# Side-chain changes in a minibinder against a BLUF domain

The target is a BLUF domain-containing protein from Pseudomonadota, a member of a family of flavin-based blue-light sensors.

Target sequence: MLVQLTYASRTAGILGAIDVKDILTASKRNNALVGVTGALCLSNGIFLQQLEGDKTEVNALYHRLLRDERHRDPAILDFSEITQRRFGSWSMGLLSTLEENRQLFQKYSVTRDFDPYAMSIPSLRAFFSEVVDNVRWLG

Starting 65-residue minibinder: DPNRDTYDWIAGMKILPNGKTSMRVLLSGPEKFRPIVEEIADELRKEFGTDPDVEFALRVEFYPN

Co-folded model of the target and the binder:
Amino acid sequence: MLVQLTYASRTAGILGAIDVKDILTASKRNNALVGVTGALCLSNGIFLQQLEGDKTEVNALYHRLLRDERHRDPAILDFSEITQRRFGSWSMGLLSTLEENRQLFQKYSVTRDFDPYAMSIPSLRAFFSEVVDNVRWLG
Amino acid sequence: DPNRDTYDWIAGMKILPNGKTSMRVLLSGPEKFRPIVEEIADELRKEFGTDPDVEFALRVEFYPN
Repeated sequence: MLVQLTYASRTAGILGAIDVKDILTASKRNNALVGVTGALCLSNGIFLQQLEGDKTEVNALYHRLLRDERHRDPAILDFSEITQRRFGSWSMGLLSTLEENRQLFQKYSVTRDFDPYAMSIPSLRAFFSEVVDNVRWLG
Repeated sequence: DPNRDTYDWIAGMKILPNGKTSMRVLLSGPEKFRPIVEEIADELRKEFGTDPDVEFALRVEFYPN
């Protein structure tokens, strides 16, 4: 059964270079082991991650994320069955300019700050849909 | 803006048909965070840019404080 998990957590402060490297190394390892695809972002001290994969494997990965001491106040923001992967049909990429990043985050901000914890499920889904649709040309 | 006391990044990952990882990262932030953002970029290039199991792309952008 194919599922999509949207997960948020907070940092304890500004991450250093080793912290970011370790987070991405752990994500690479975990995603490769379980055949999971997704995106991870950090904005305003909040990690926001969306993962797609088999229900059992995504659930196991979430339990590993809960044990990671770099993540505070962990929350599942959305968890649903899906009929097809969104990330699997295109290169994982990012928005290519600062202005595009600001416009994207501002569009979905209820306040001045982007806060995934305060977003409705429809808004979270629209945000990630726009990330997928606006992925262009990083490589 | 007083709420811009940090930098941002987003990373996307995908497992390619050959088993390798496609990893793409954007680092961005105000100029005052340039030293830490450049340090992060260097560490990621060292770790993933030389990894034969990773197809790595990194972009760094700065904006005025």

The site centres on a target strand, G38 to L42, which pairs backbone to backbone with the binder's first strand. On one side, the binder's helix covers the target helix running from A17 to A32. On the other, its second and third strands meet the target around M92 to L98. All structures and binding effects here are computed predictions, not measurements.

## Trial 1: G12L and L26R

In silico, G12L with L26R should leave affinity about where it is. In the binder's sheet, L12 settles against target A39, while R26 keeps the contact with target L94 and adds hydrogen bonds to N101 and the L95 backbone. The extra contacts bring no clear gain, so the start remains the baseline.

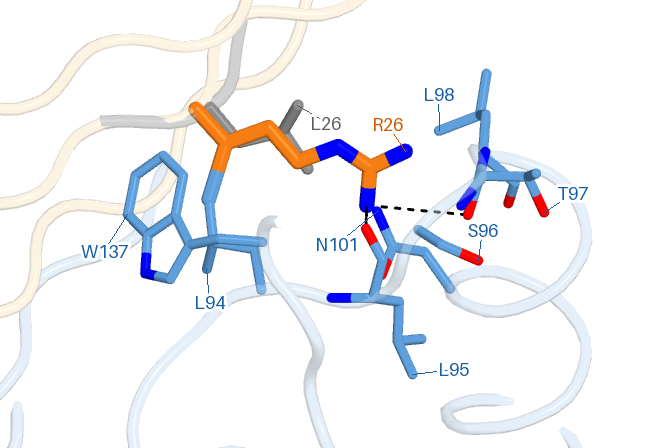
L26R near target L94, L95 and N101, with the old side chain gray, the new one orange and target residues blue. The close-ups each come from a single predicted structure, whose polar contacts are dashed; some don't hold up in repeat predictions, and the text doesn't count them.

## Trial 2: K14P and E47K

If I had to sum up the prediction for K14P with E47K in a word, it'd be better. Binder loop residue 14 trades a hydrogen bond to the target W90 backbone for packing against that residue, while helix residue 47 stays on target K21 despite the reversed charge. Proline may stiffen the loop, as binder M13 and T21 now hydrogen-bond to target N31, but neither mutation is tested alone. Both enter the baseline.

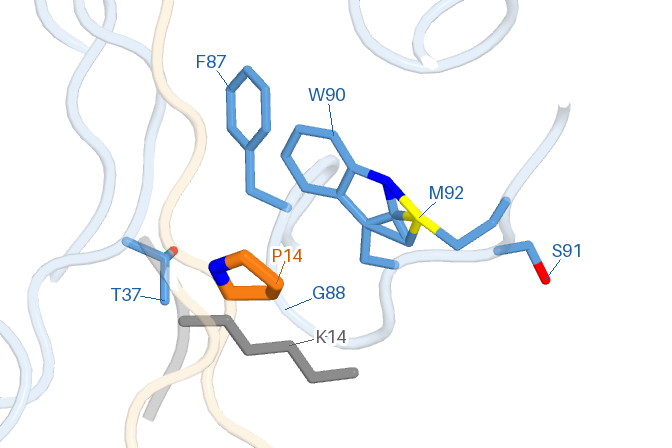
K14P beside target T37, F87 and W90.

## Trial 3: D5W, A11Q and L44D

The short version for D5W, A11Q and L44D: likely far worse binding. The variant cannot be placed reliably, leaving only the old contacts to go on. Binder D5 is peripheral, but A11 pairs with target L40, and binder L44 rests on target V20, K21 and L24. Crowding the paired strands or burying a carboxylate could each be costly.

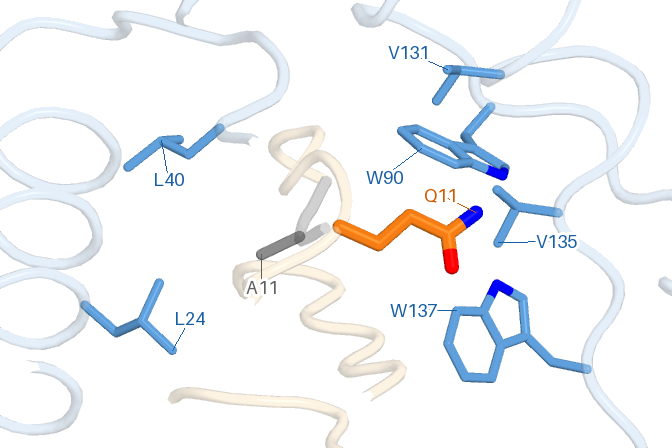
A11Q laid onto the earlier design's pose, near target L24 and L40.

## Trial 4: F48I and E61F

In silico, F48I with E61F should lower affinity sharply, and again no trustworthy pose emerges. In the baseline, the binder's helical F48 covers target L24 and T25, and its third-strand E61 hydrogen-bonds to the target L98 backbone. Isoleucine has less reach than the ring, and phenylalanine cannot make that bond; either might matter.

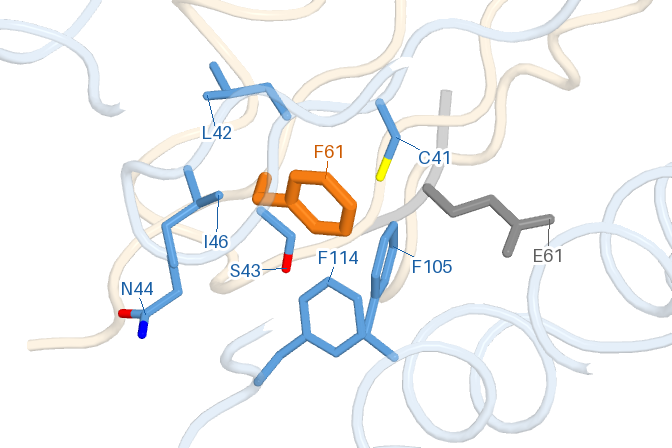
E61F laid onto the earlier design's pose, near target C41, S43 and F105.

## Trial 5: M13Q and P14G

In a word, the prediction for M13Q with P14G is neutral. Binder residue 13 exchanges packing on target L24 for hydrogen bonds to S27 and the K28 backbone, keeping its strand pairing with G38. Binder G14 gives up target W90 and bonds through its backbone to N31. Polar gains may offset lost packing, and the baseline stands.

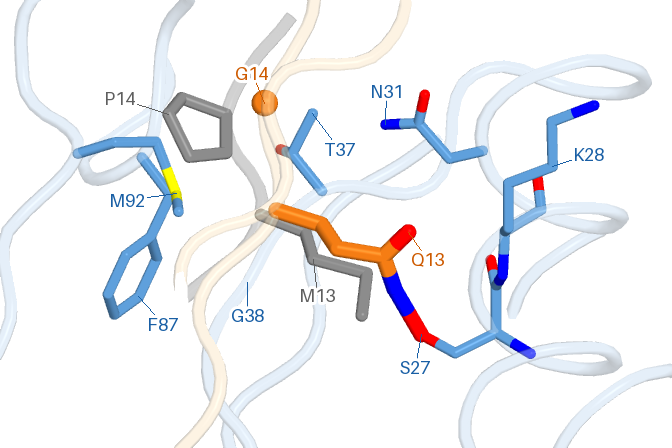
M13Q and P14G near target S27, K28, N31 and G38.

## Trial 6: T6V, E61T and Y63E

The short version for T6V, E61T and Y63E: weaker predicted binding. Binder V6 picks up target I14, but positions 61 and 63 both lose their hold on target L98, backbone hydrogen bond included. I suspect that loosening the third strand costs more than the loop contact returns.

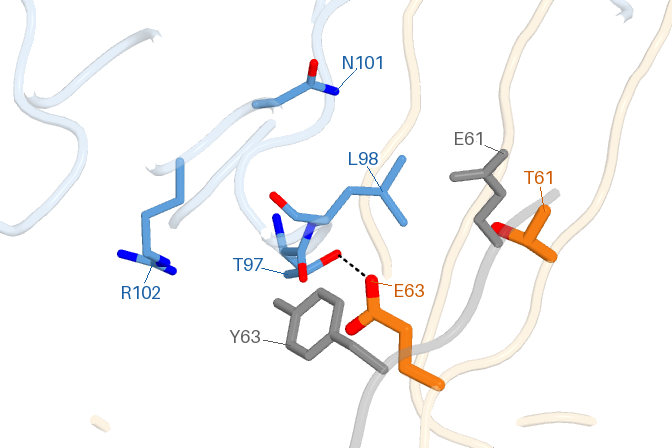
Y63E and E61T beside target T97 and L98.

## Trial 7: R24V, I36F and K47E

In silico, R24V, I36F and K47E should raise affinity. On the binder's second strand, residue 24 moves from target M92 to W137. In its helix, F36 lies against target I14 and G16, which isoleucine only grazed, and the restored E47 stays on target K21. Better nonpolar packing on both flanks is a plausible reason, though the credit cannot be divided. All three are carried forward.

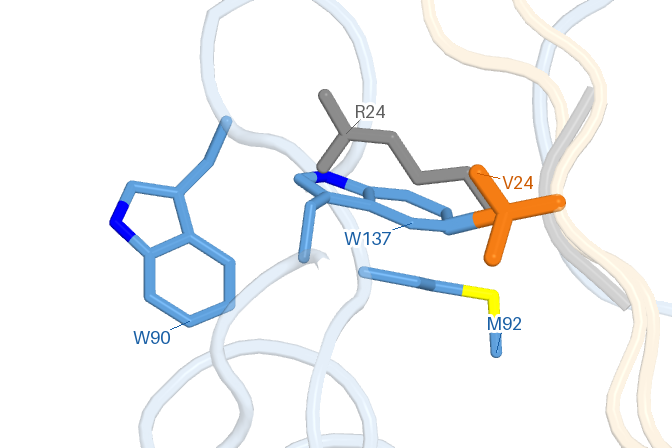
R24V among target W90, M92 and W137.

## Trial 8: I40T and R59N

If I had to sum up the prediction for I40T with R59N, it'd be much worse. Binder T40 still meets target A17 and V20, but brings a hydroxyl to a nonpolar patch. The binder's shorter N59 rests on target L95, losing arginine's hydrogen bond to the S96 backbone and its contact with L138. Either could explain the drop.

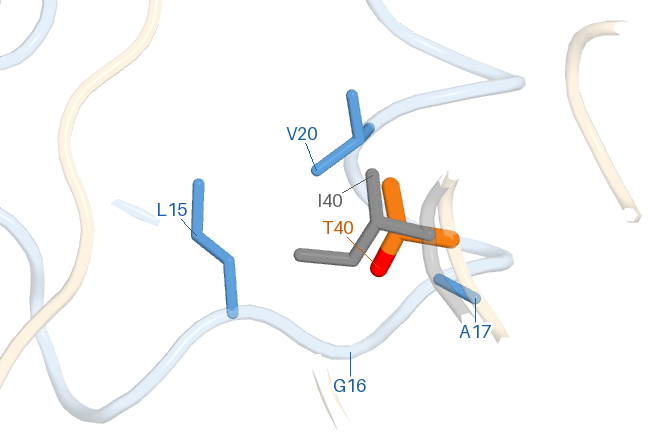
I40T facing target A17 and V20.

## Trial 9: F36Y, E39D and E47M

The short version for the helix mutations F36Y, E39D and E47M: likely worse binding. Binder Y36 keeps target I14, leaves G16 and hydrogen-bonds to the L15 backbone. Binder residue 39 still only brushes target A17, and 47 remains on target K21. These contacts don't explain the decline.

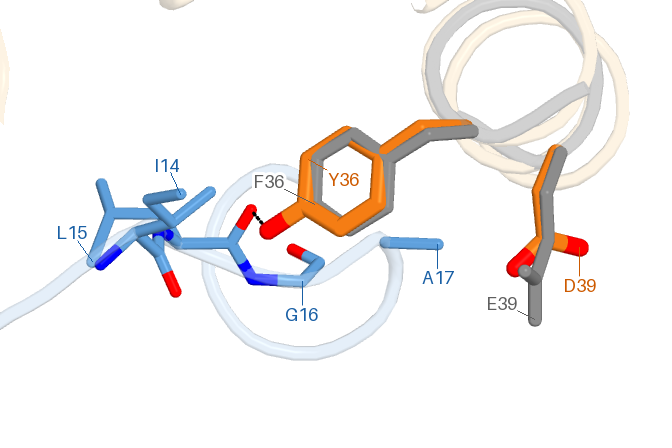
F36Y and E39D along target I14 to A17.

## Trial 10: T21F and V25F

In silico, T21F with V25F should weaken binding greatly. Binder T21 sits against target K28 and hydrogen-bonds to N31; phenylalanine abandons these for A32. Binder F25 reaches target L24, but its neighbour V24 loses target W137. The rings may be too bulky for the second strand to seat as before.

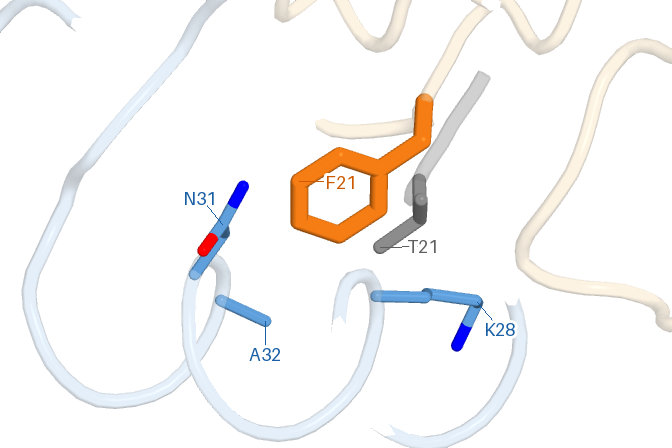
T21F beside target K28, N31 and A32.

## Trial 11: V24A and L26F

My word for the computed effect of V24A with L26F is neutral. The smaller binder A24 touches target G93 instead of W137, while the larger F26 swaps target L95 for T97 and L98, keeping N101. Packing seems merely redistributed, and neither mutation is kept.

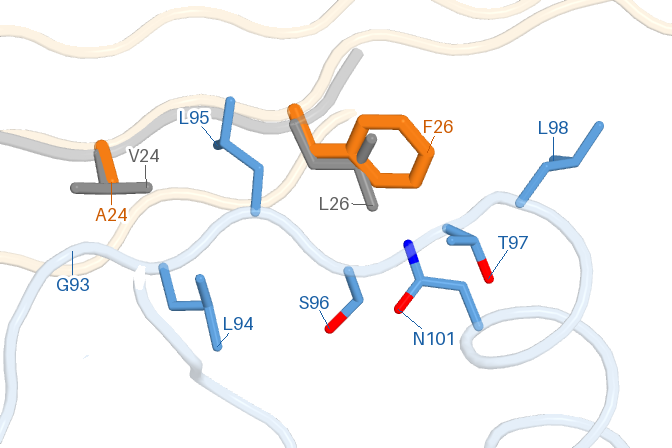
L26F and V24A near target G93, T97, L98 and N101.

## Trial 12: D8Y and R59K

The short version for D8Y with R59K: likely no real change. On the binder's first strand, residue 8 trades a hydrogen bond to target S43 for packing on V20 and L42. Binder K59 still bonds to the target S96 backbone and adds L95, suggesting that another long donor can stand in for arginine. The baseline holds.

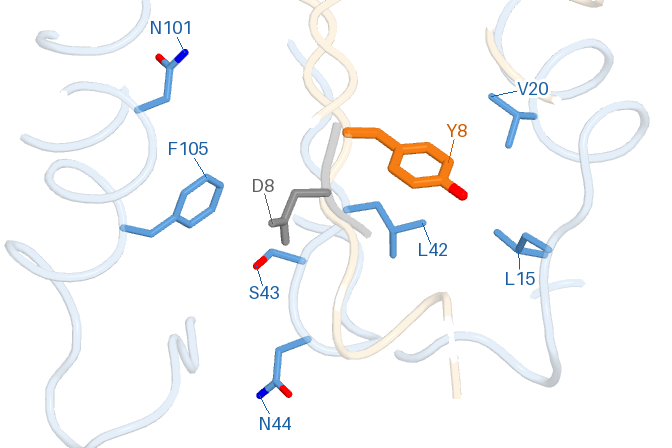
D8Y near target V20, L42 and S43.

## Trial 13: I15Y and L44F

In silico, I15Y with L44F should cut affinity severely, and the complex has no dependable pose. In the baseline, the binder's loop residue I15 lies on target G35 and T37, and its L44 fits against target V20, K21 and L24. One or both spots may lack room for a ring.

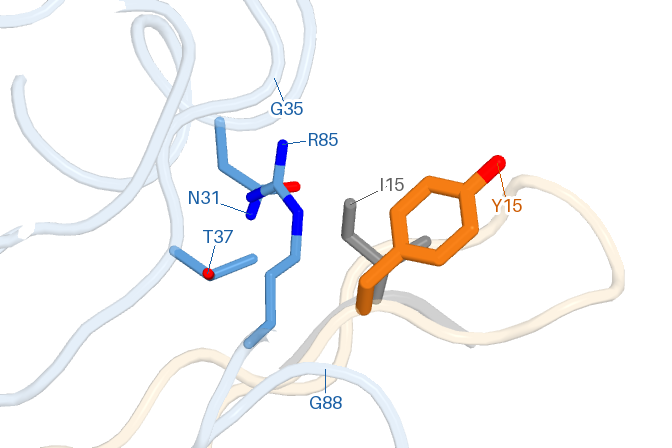
I15Y near target G35, T37 and R85.

## Trial 14: S22A and E61S

In a word, the prediction for S22A with E61S is better. Binder residue 61 goes from leaning on target S96 to hydrogen-bonding with the E99 backbone, a job suited to a small hydroxyl side chain. Binder residue 22 has no lasting target contact in either form, so any contribution is probably indirect. Both join the baseline.

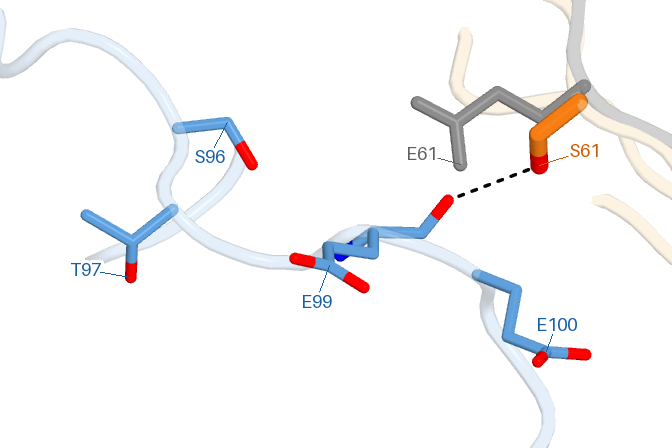
E61S beside target S96 and E99.

## Trial 15: W9L, M13I and I15P

The short version for W9L, M13I and I15P: likely little change in binding. Binder L9 loses tryptophan's broad packing on target V20, L24, L40, L42 and F47, yet positions 9 and 13 keep their backbone bonds to target L42 and G38. Binder I13 rests on target S27 and N31, and P15 adds target G88. The preserved pairing and new contacts may compensate, but the baseline stays.

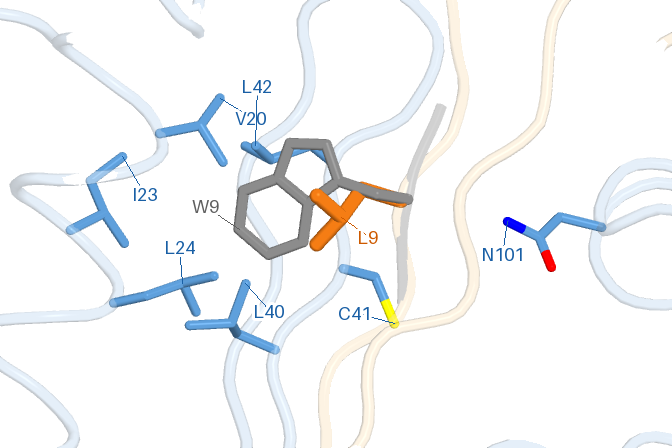
W9L among target V20, L24, L40 and L42.

## Trial 16: V24L, F48Y and A57E

In silico, V24L, F48Y and A57E should lower affinity. Binder L24 keeps target V135 and W137, and binder Y48 adds hydrogen bonds to target T25 and the K21 backbone. On the third strand, however, E57 largely loses alanine's contact with target W137. Moving polar groups out of water may cost more than the new bonds repay.

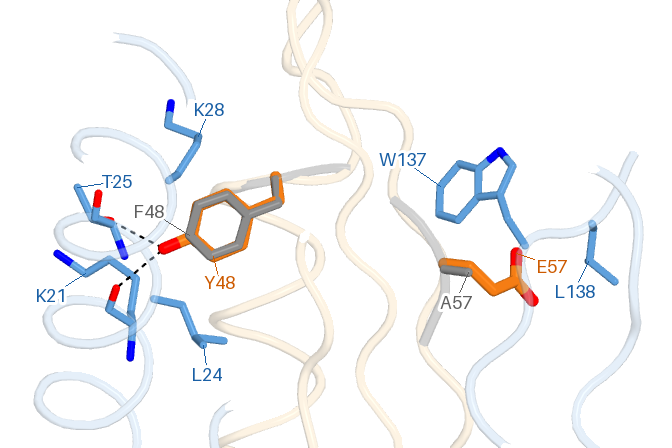
F48Y and A57E near target K21, T25 and W137.

## K14P, S22A, R24V, I36F and E61S together

The best design is the trial 14 variant. It ranks far above the start in predicted binding, with a confidently modelled interface.

Final sequence: DPNRDTYDWIAGMPILPNGKTAMVVLLSGPEKFRPFVEEIADELRKEFGTDPDVEFALRVSFYPN

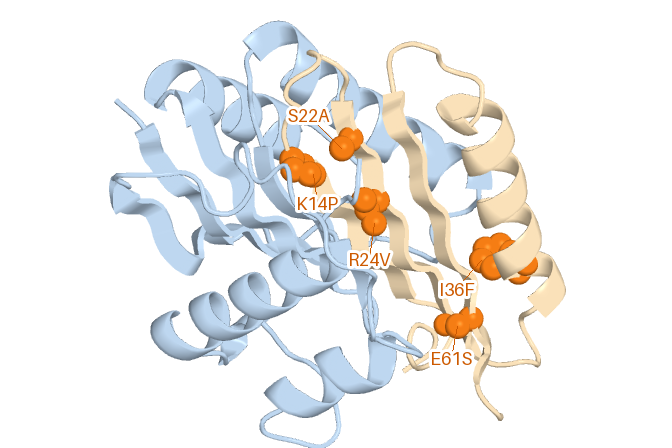
The final complex, with the target pale blue, the binder pale orange and side chains that differ from the start as orange spheres.

## What this target wants from a binder

The predictions favor a strand paired with the target through binder positions 9, 11 and 13, with some side-chain latitude at 9 and 13. Beside it, they favor a nonpolar helix face of binder F36, I40, L44 and F48, covering the target from I14 to T25. Elsewhere on the binder, they prefer proline at 14, threonine at 21 for target N31, valine at 24 and alanine at 57 against target W137, and serine at 61 for the target backbone.

They disfavor polar residues at binder 40 and 44, rings at 15, 21, 25 and 44, replacing F48, and glutamate at 57 or 63. Each of these mutations came with others, so the preferences are inferences from combinations. Extra hydrogen bonds alone are no promise of better predicted binding.